# Reading substitutions in a minibinder for the chloroplast ATP synthase epsilon chain

The target is the epsilon chain of chloroplast ATP synthase from the alga *Bigelowiella natans*. The binder is a helical miniprotein of 69 residues.

Target sequence: MKLKVKIAIPGKVVWENEVDEVNIQTTTGKIGILPNHAPIIATVETSVLRMKSDESQNPILMVISDGYLSLEKNSIFIATDRCILEDNINASKLEEDYKTALERYNNAEKPGKKYIANKALKRINACYEILSYRNND

Starting binder: MTKQEKRQGRKAALYLVNQLKAAGEFTEENIARKLKRFASFIGDEELKDPNKTPKEIFKELEEEFKDDQ

Computed backbone of the complex, before any changes:
Amino acid sequence: MKLKVKIAIPGKVVWENEVDEVNIQTTTGKIGILPNHAPIIATVETSVLRMKSDESQNPILMVISDGYLSLEKNSIFIATDRCILEDNINASKLEEDYKTALERYNNAEKPGKKYIANKALKRINACYEILSYRNND
Amino acid sequence: MTKQEKRQGRKAALYLVNQLKAAGEFTEENIARKLKRFASFIGDEELKDPNKTPKEIFKELEEEFKDDQ
Repeated sequence: MKLKVKIAIPGKVVWENEVDEVNIQTTTGKIGILPNHAPIIATVETSVLRMKSDESQNPILMVISDGYLSLEKNSIFIATDRCILEDNINASKLEEDYKTALERYNNAEKPGKKYIANKALKRINACYEILSYRNND
Repeated sequence: MTKQEKRQGRKAALYLVNQLKAAGEFTEENIARKLKRFASFIGDEELKDPNKTPKEIFKELEEEFKDDQ
């Protein structure tokens, strides 16, 4: 039995495959999903999505932004504002983007601008988590 | 998106808008914000129908999933 996973941004499915395990950060905590798990509807946080396949020793890693997860009958649908595959993480640009996002966060005078800057920081930190994982592995 | 995937997304929208009730934030503005976000995620224009209020759309979602309990 496998989990059928689809990941979508507004208007487009950007990732689709079958995996054996999904680990994701929700607003109520980190959850691990194996086949035949009970139905789930959860709000997901900007964080690292980790998935395992029996066909590979290396987990599949990507950054997702805020969104939701729905699981029924081994079918997982993840909707998120942005999805960054590990291969698309540019480490040198990441350092530049971090400085910019931090400056915008520290200087934001409106709640909406501060929220957007904080979301960018969380996304960048998740990118760093992936890079750190691969360096230690 | 398949018909089943849109249904899953509509069910998630229903549950998350219900969280607004528990938080005391069940207003037309907050419901609209949530529904528009889901409309964008799943490509479902019915969730942002300009001819209906956000609460009317929510009630239609409630009716759609009333037997799933």

The site lies mostly on the target's beta strands. It combines nonpolar and aromatic side chains, including I41, Y68, F77 and A79, with charged ones such as K6 and E72, and takes in a loop at P10 and G11.

Every structure and outcome here reflects a computer prediction of the interface, and none comes from an experiment. Each trial alters the best design so far, called the reference. The first reference is the starting binder, which cannot be placed reliably on the target.

## Trial 1: S40D

S40D, in the binder's second helix, scores below the reference. A small neutral side chain becomes an acid, but neither design has a dependable pose, so contacts cannot explain the drop.

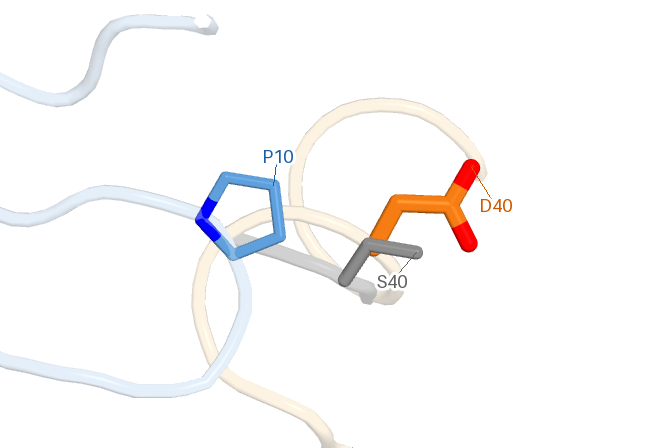
S40D near target P10, with the old side chain in gray, the new one in orange and target residues in blue. Here and below, any dashes link polar atoms that lie close in one sampled model; the text follows the consensus of the predictions, so the two can differ.

## Trial 2: Q8F, Y15W and F41H

Combining Q8F and Y15W in the first helix with F41H in the second gives a poorer predicted binder. The first helix gains aromatic bulk while binder position 41 becomes more polar. Placement stays uncertain, and no single substitution can be blamed.

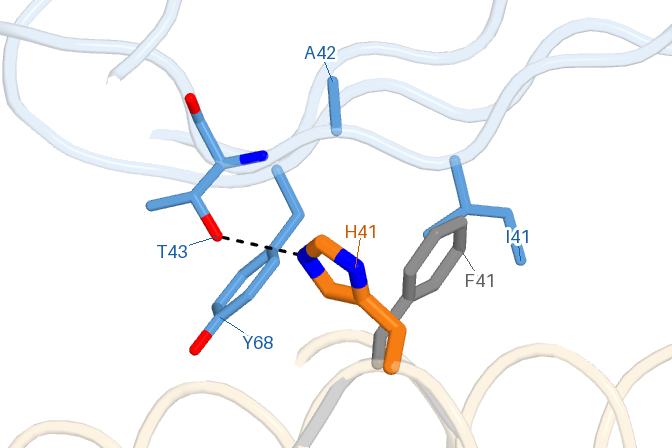
F41H with target I41, A42, T43 and Y68, the old binder overlaid on the new pose.

## Trial 3: F41K

F41K ranks below the reference. Trading a nonpolar ring for a flexible, charged chain produces no settled pose, leaving the reason unclear.

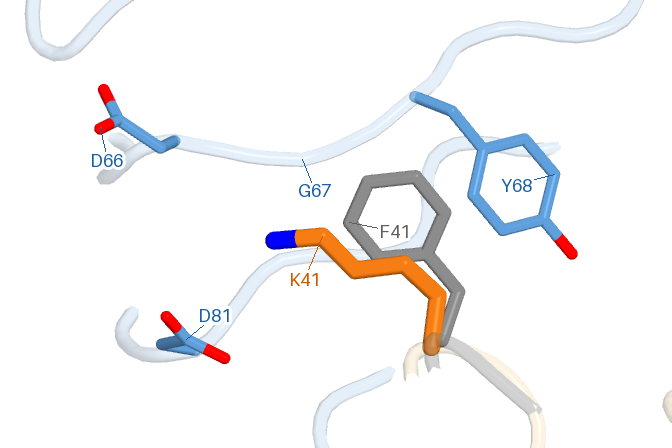
F41K with target D66, G67, Y68 and D81, the old binder overlaid on the new pose.

## Trial 4: F41V

F41V is also a poorer predicted binder. Valine keeps the position nonpolar with less bulk, but there are still no trustworthy contacts to interpret. The starting binder remains the reference.

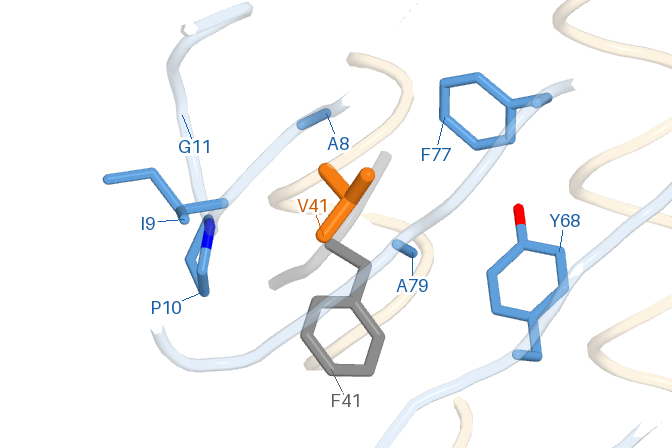
F41V near target A8, I9, P10, F77 and A79.

## Trial 5: E5D

E5D, in the first helix, scores above the reference and is carried forward. The binder now takes a well-defined pose, in which D5 forms a salt bridge with target K6 and rests against target K6 and F77. Aspartate has glutamate's charge on a chain one carbon shorter, so the gain probably reflects where that charge sits.

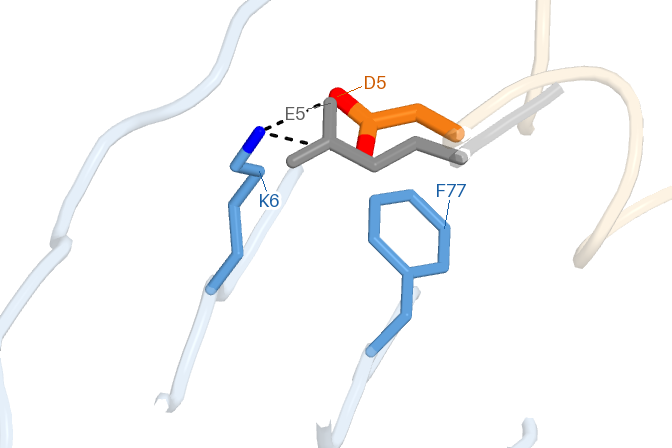
E5D beside target K6 and F77.

## Trial 6: Q8L, A12V and F38W

With Q8L, A12V and F38W, the design scores about level with the reference. Where binder Q8 only grazed the target strands around S70 and F77, L8 lies against them and makes a backbone hydrogen bond to target S70. Binder positions 12 and 38 still meet target Y68, and W38 also reaches target A79.

The binder shifts, however, gaining a salt bridge from R7 to target E72 while M1 and D5 leave target F77 and L16 leaves target I41. Gains and losses may cancel, and the set is not kept.

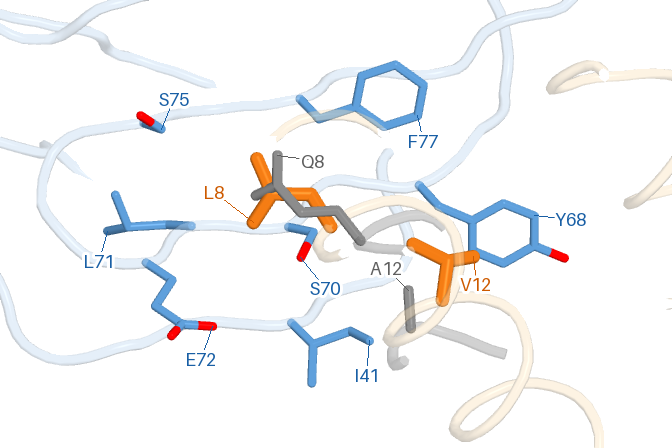
Q8L and A12V among target I41, Y68, S70, E72 and F77.

## Trial 7: R37F and F41V

R37F and F41V, both in the second helix, make a slightly better predicted binder, which becomes the reference. Binder R37 had formed a salt bridge with target D81. F37 instead covers target Y68, A79, T80 and D81, much of the surface that binder F41 occupied, while V41 settles against target A8, I9, P10, F77 and A79.

F41V alone was unfavorable in trial 4. Perhaps valine works once another ring covers target Y68, although binder D5 also distinguishes the two backgrounds.

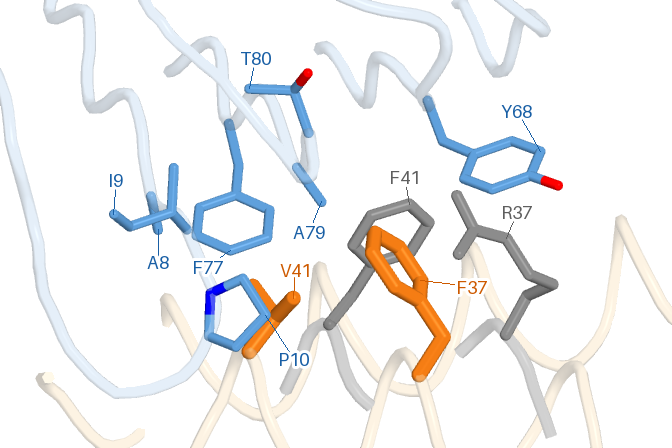
F41V and R37F with target A8, I9, P10, Y68, A79 and T80.

## Trial 8: Y15M, K34Q and V41I

Together, Y15M, K34Q and V41I score far above the reference, and all three are carried forward. Binder M15 touches target I41, as the tyrosine did. Q34 hydrogen-bonds to target Y68, which the lysine hardly reached. Binder I41 keeps most of valine's contacts and adds a backbone-to-backbone hydrogen bond with target G11.

The pose moves too: binder M1 leaves target F77 for G11, K12 and V13, and binder R7 loses its salt bridge. A closer nonpolar fit is plausible, but this trial cannot divide the credit.

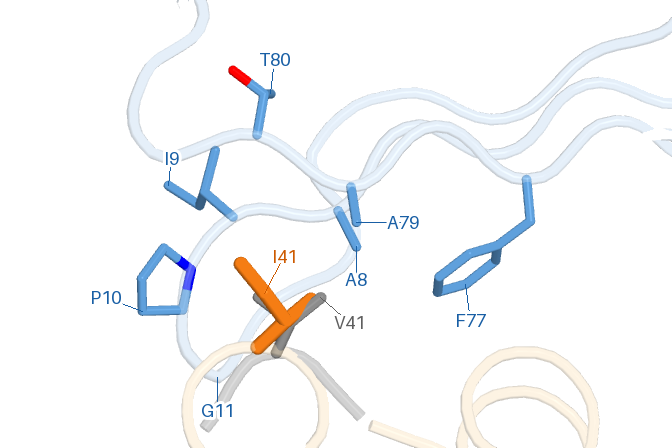
V41I with target A8, I9, P10, G11 and A79.

## Trial 9: Q19E and E28M

Q19E with E28M leaves the prediction essentially unchanged, and neither is kept. In the first helix, E19 still touches target I41 but lacks glutamine's hydrogen bond to its backbone, as expected when a carboxylate replaces an amide donor. That bond therefore seems dispensable. Binder position 28 makes no consistent target contact in either form.

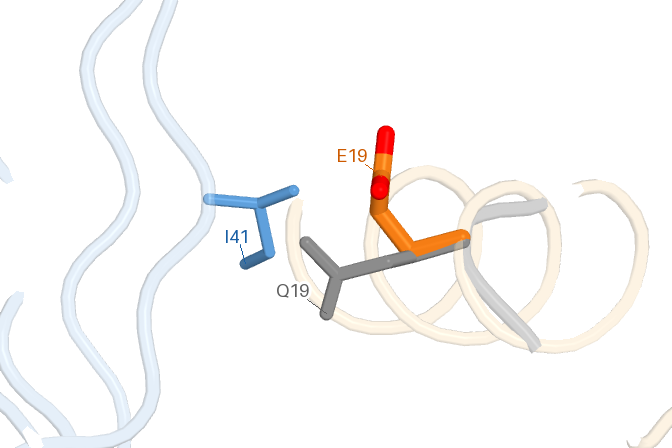
Q19E beside target I41.

## Trial 10: D5W and I41W

D5W and I41W yield a far poorer predicted binder. In the reference, D5 pairs with target K6 and binder I41 fits against target A8, I9, P10 and A79. With two tryptophans, no reliable pose remains. Lost charge pairing, crowding or both could be responsible.

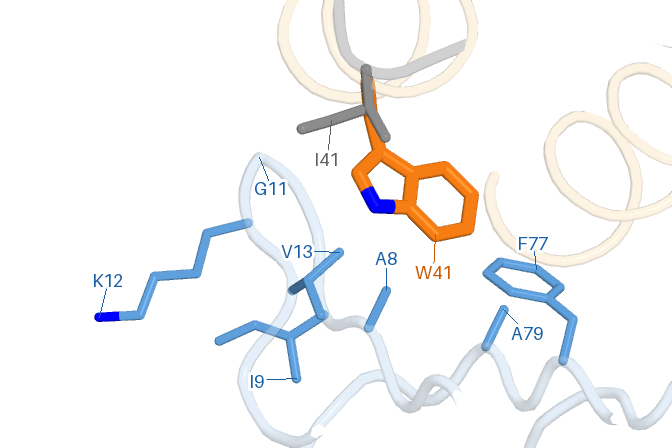
I41W with target A8, I9, G11, V13 and F77, the old binder overlaid on the new pose.

## Trial 11: Q4F, M15L and S40E

The design carrying Q4F, M15L and S40E falls far below the reference and loses its defined placement. Binder Q4 had only brushed target K6, and S40 the target's P10 and G11, whereas M15 lay against target I41. Branched leucine may fit there less well than methionine, but the added ring or charge could equally be the cause.

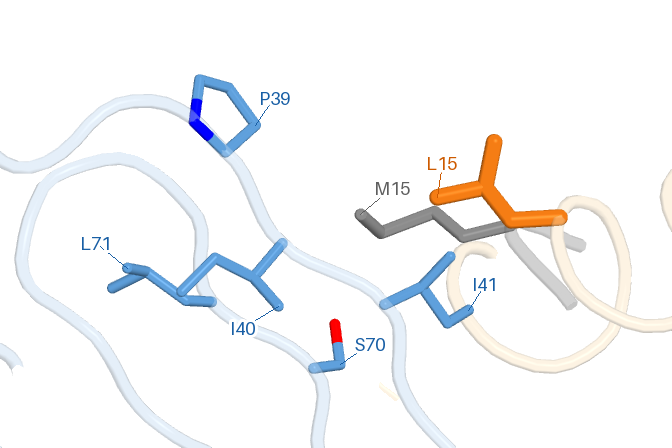
M15L near target P39, I40, I41, S70 and L71.

## Trial 12: M15H and I41Y

Predicted binding is far poorer with M15H and I41Y. Both put rings bearing polar groups where aliphatic side chains met nonpolar surface, at target I41 and around target A8 and A79 respectively. Such a mismatch might explain why the pose becomes uncertain, though the two effects cannot be separated.

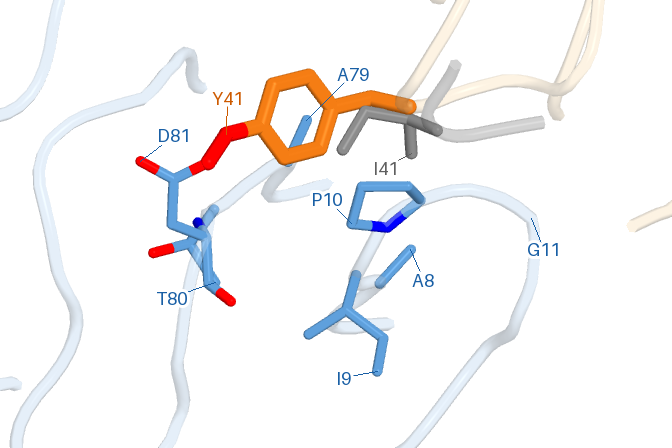
I41Y near target A8, I9, P10, A79 and D81.

## Trial 13: F38I and S40L

F38I and S40L roughly tie with the reference, which stays in place. Binder I38 only skims target Y68 and A79, where the phenylalanine sat firmly, while L40 makes fuller contact with target P10 than serine did. Binder Q34 also loses its hydrogen bond. Either these second-helix positions are tolerant or the changes offset each other.

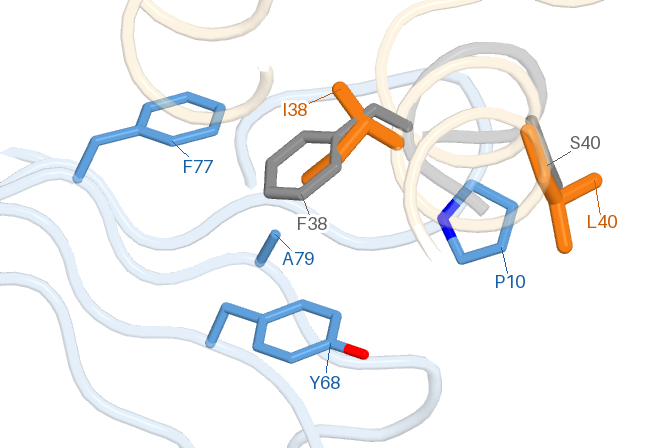
F38I and S40L with target P10, Y68, F77 and A79.

## Trial 14: M15Y

On its own, M15Y scores far below the reference. Methionine had rested on target I41, and restoring tyrosine leaves the binder without a dependable pose. This isolates one substitution from trial 8 and shows that M15 matters in this background. Tyrosine did touch target I41 in earlier references, so the shifted arrangement may need a slimmer, more flexible chain.

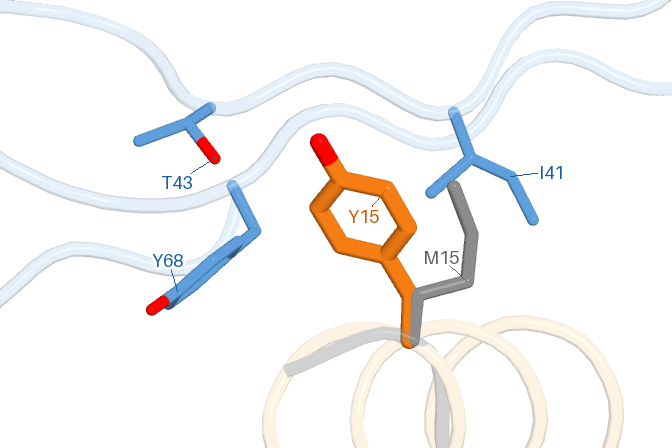
M15Y with target I41, T43 and Y68, the old binder overlaid on the new pose.

## Trial 15: A12L and Q19E

Pairing A12L with Q19E produces a far poorer predicted binder. Binder A12 made only glancing contact, whereas L12 presses against target I41, Y68 and S70. E19 again lacks the hydrogen bond to the target backbone, while binder M1 loses target G11 and D5 loses target V13.

Since Q19E was tolerated in trial 9, suspicion falls on leucine, which may wedge the first helix out of position. More contact at one residue need not improve the whole interface.

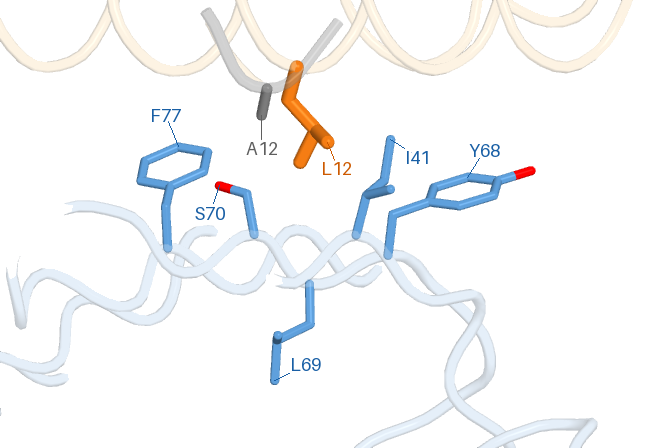
A12L among target I41, Y68, L69, S70 and F77.

## Trial 16: D5E, L16A and Q34K

D5E, L16A and Q34K together score below the reference. Binder E5 keeps the salt bridge to target K6 but sits near the like charge of target E16. A16 retains leucine's contact with target Y68 and gives up target I41, while K34 preserves the hydrogen bond to target Y68. The pose shifts, drawing binder M1 away from target G11, K12 and V13. Repulsion and lost packing are both plausible causes.

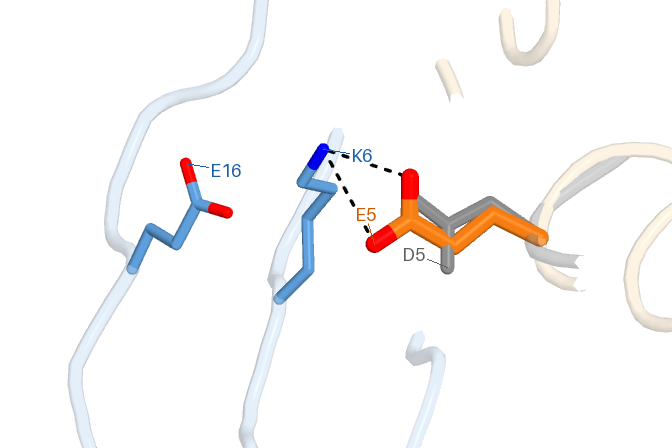
D5E with target K6 and E16, the old binder overlaid on the new pose.

## Trial 17: Q34K

Q34K alone is a better predicted binder and becomes the reference. Lysine hydrogen-bonds to target Y68 as glutamine did and also lies against it, probably using its long hydrocarbon stem. This suggests that the loss in trial 16 came from D5E, L16A or both, and that trial 8 owed its gain to substitutions other than K34Q.

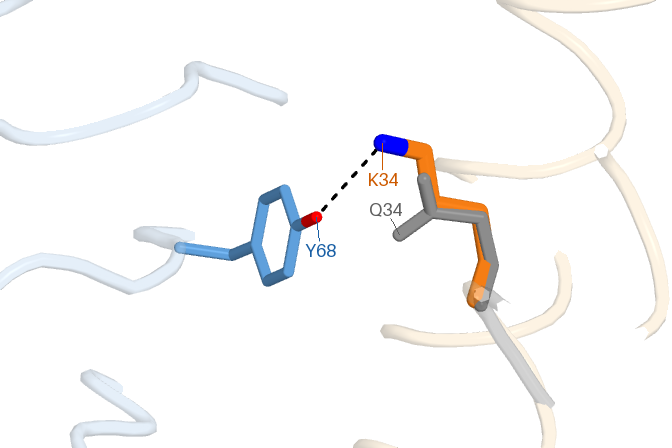
Q34K beside target Y68.

## The resulting design

The best design overall comes from trial 17. It differs from the start by E5D, Y15M, R37F and F41I, scores far above it, and has a confidently predicted interface.

Final binder: MTKQDKRQGRKAALMLVNQLKAAGEFTEENIARKLKFFASIIGDEELKDPNKTPKEIFKELEEEFKDDQ

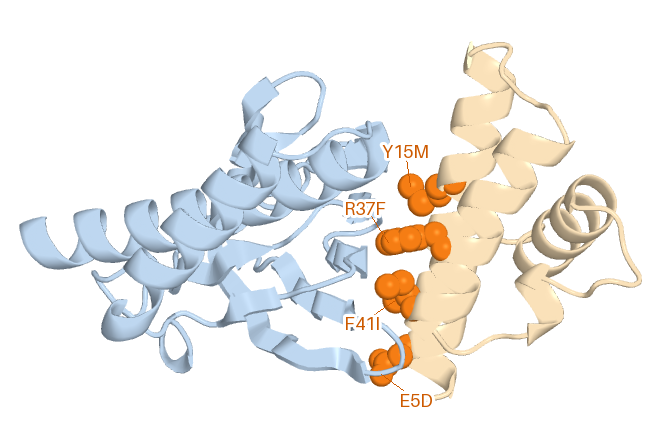
The final complex, with the target in pale blue, the binder in pale orange and side chains that differ from the start as orange spheres.

## What this target wants from a binder

On the binder's first helix, the predictions favor a short acid at position 5, facing target K6, and a flexible methionine at 15, against target I41. Binder L16 spans target I41 and Y68, and position 12 seems best kept small. In the final model, binder Q8 adds a hydrogen bond to target K6, and binder K11 a salt bridge to target E72.

On the second helix, they favor lysine over glutamine at 34, beside target Y68. The best arrangement also has phenylalanines at 37 and 38 over target Y68 and A79, and isoleucine at 41 against target A8, I9 and P10, although none of these was tested alone. Binder positions 19, 28 and 38 appear more forgiving.

The predictions argue against tyrosine at binder position 15 and, less certainly because the substitutions came in groups, against leucine at 12, alanine at 16, losing the acid at 5, or large rings at 41. Both designs with an acid at binder position 40 also scored below their references.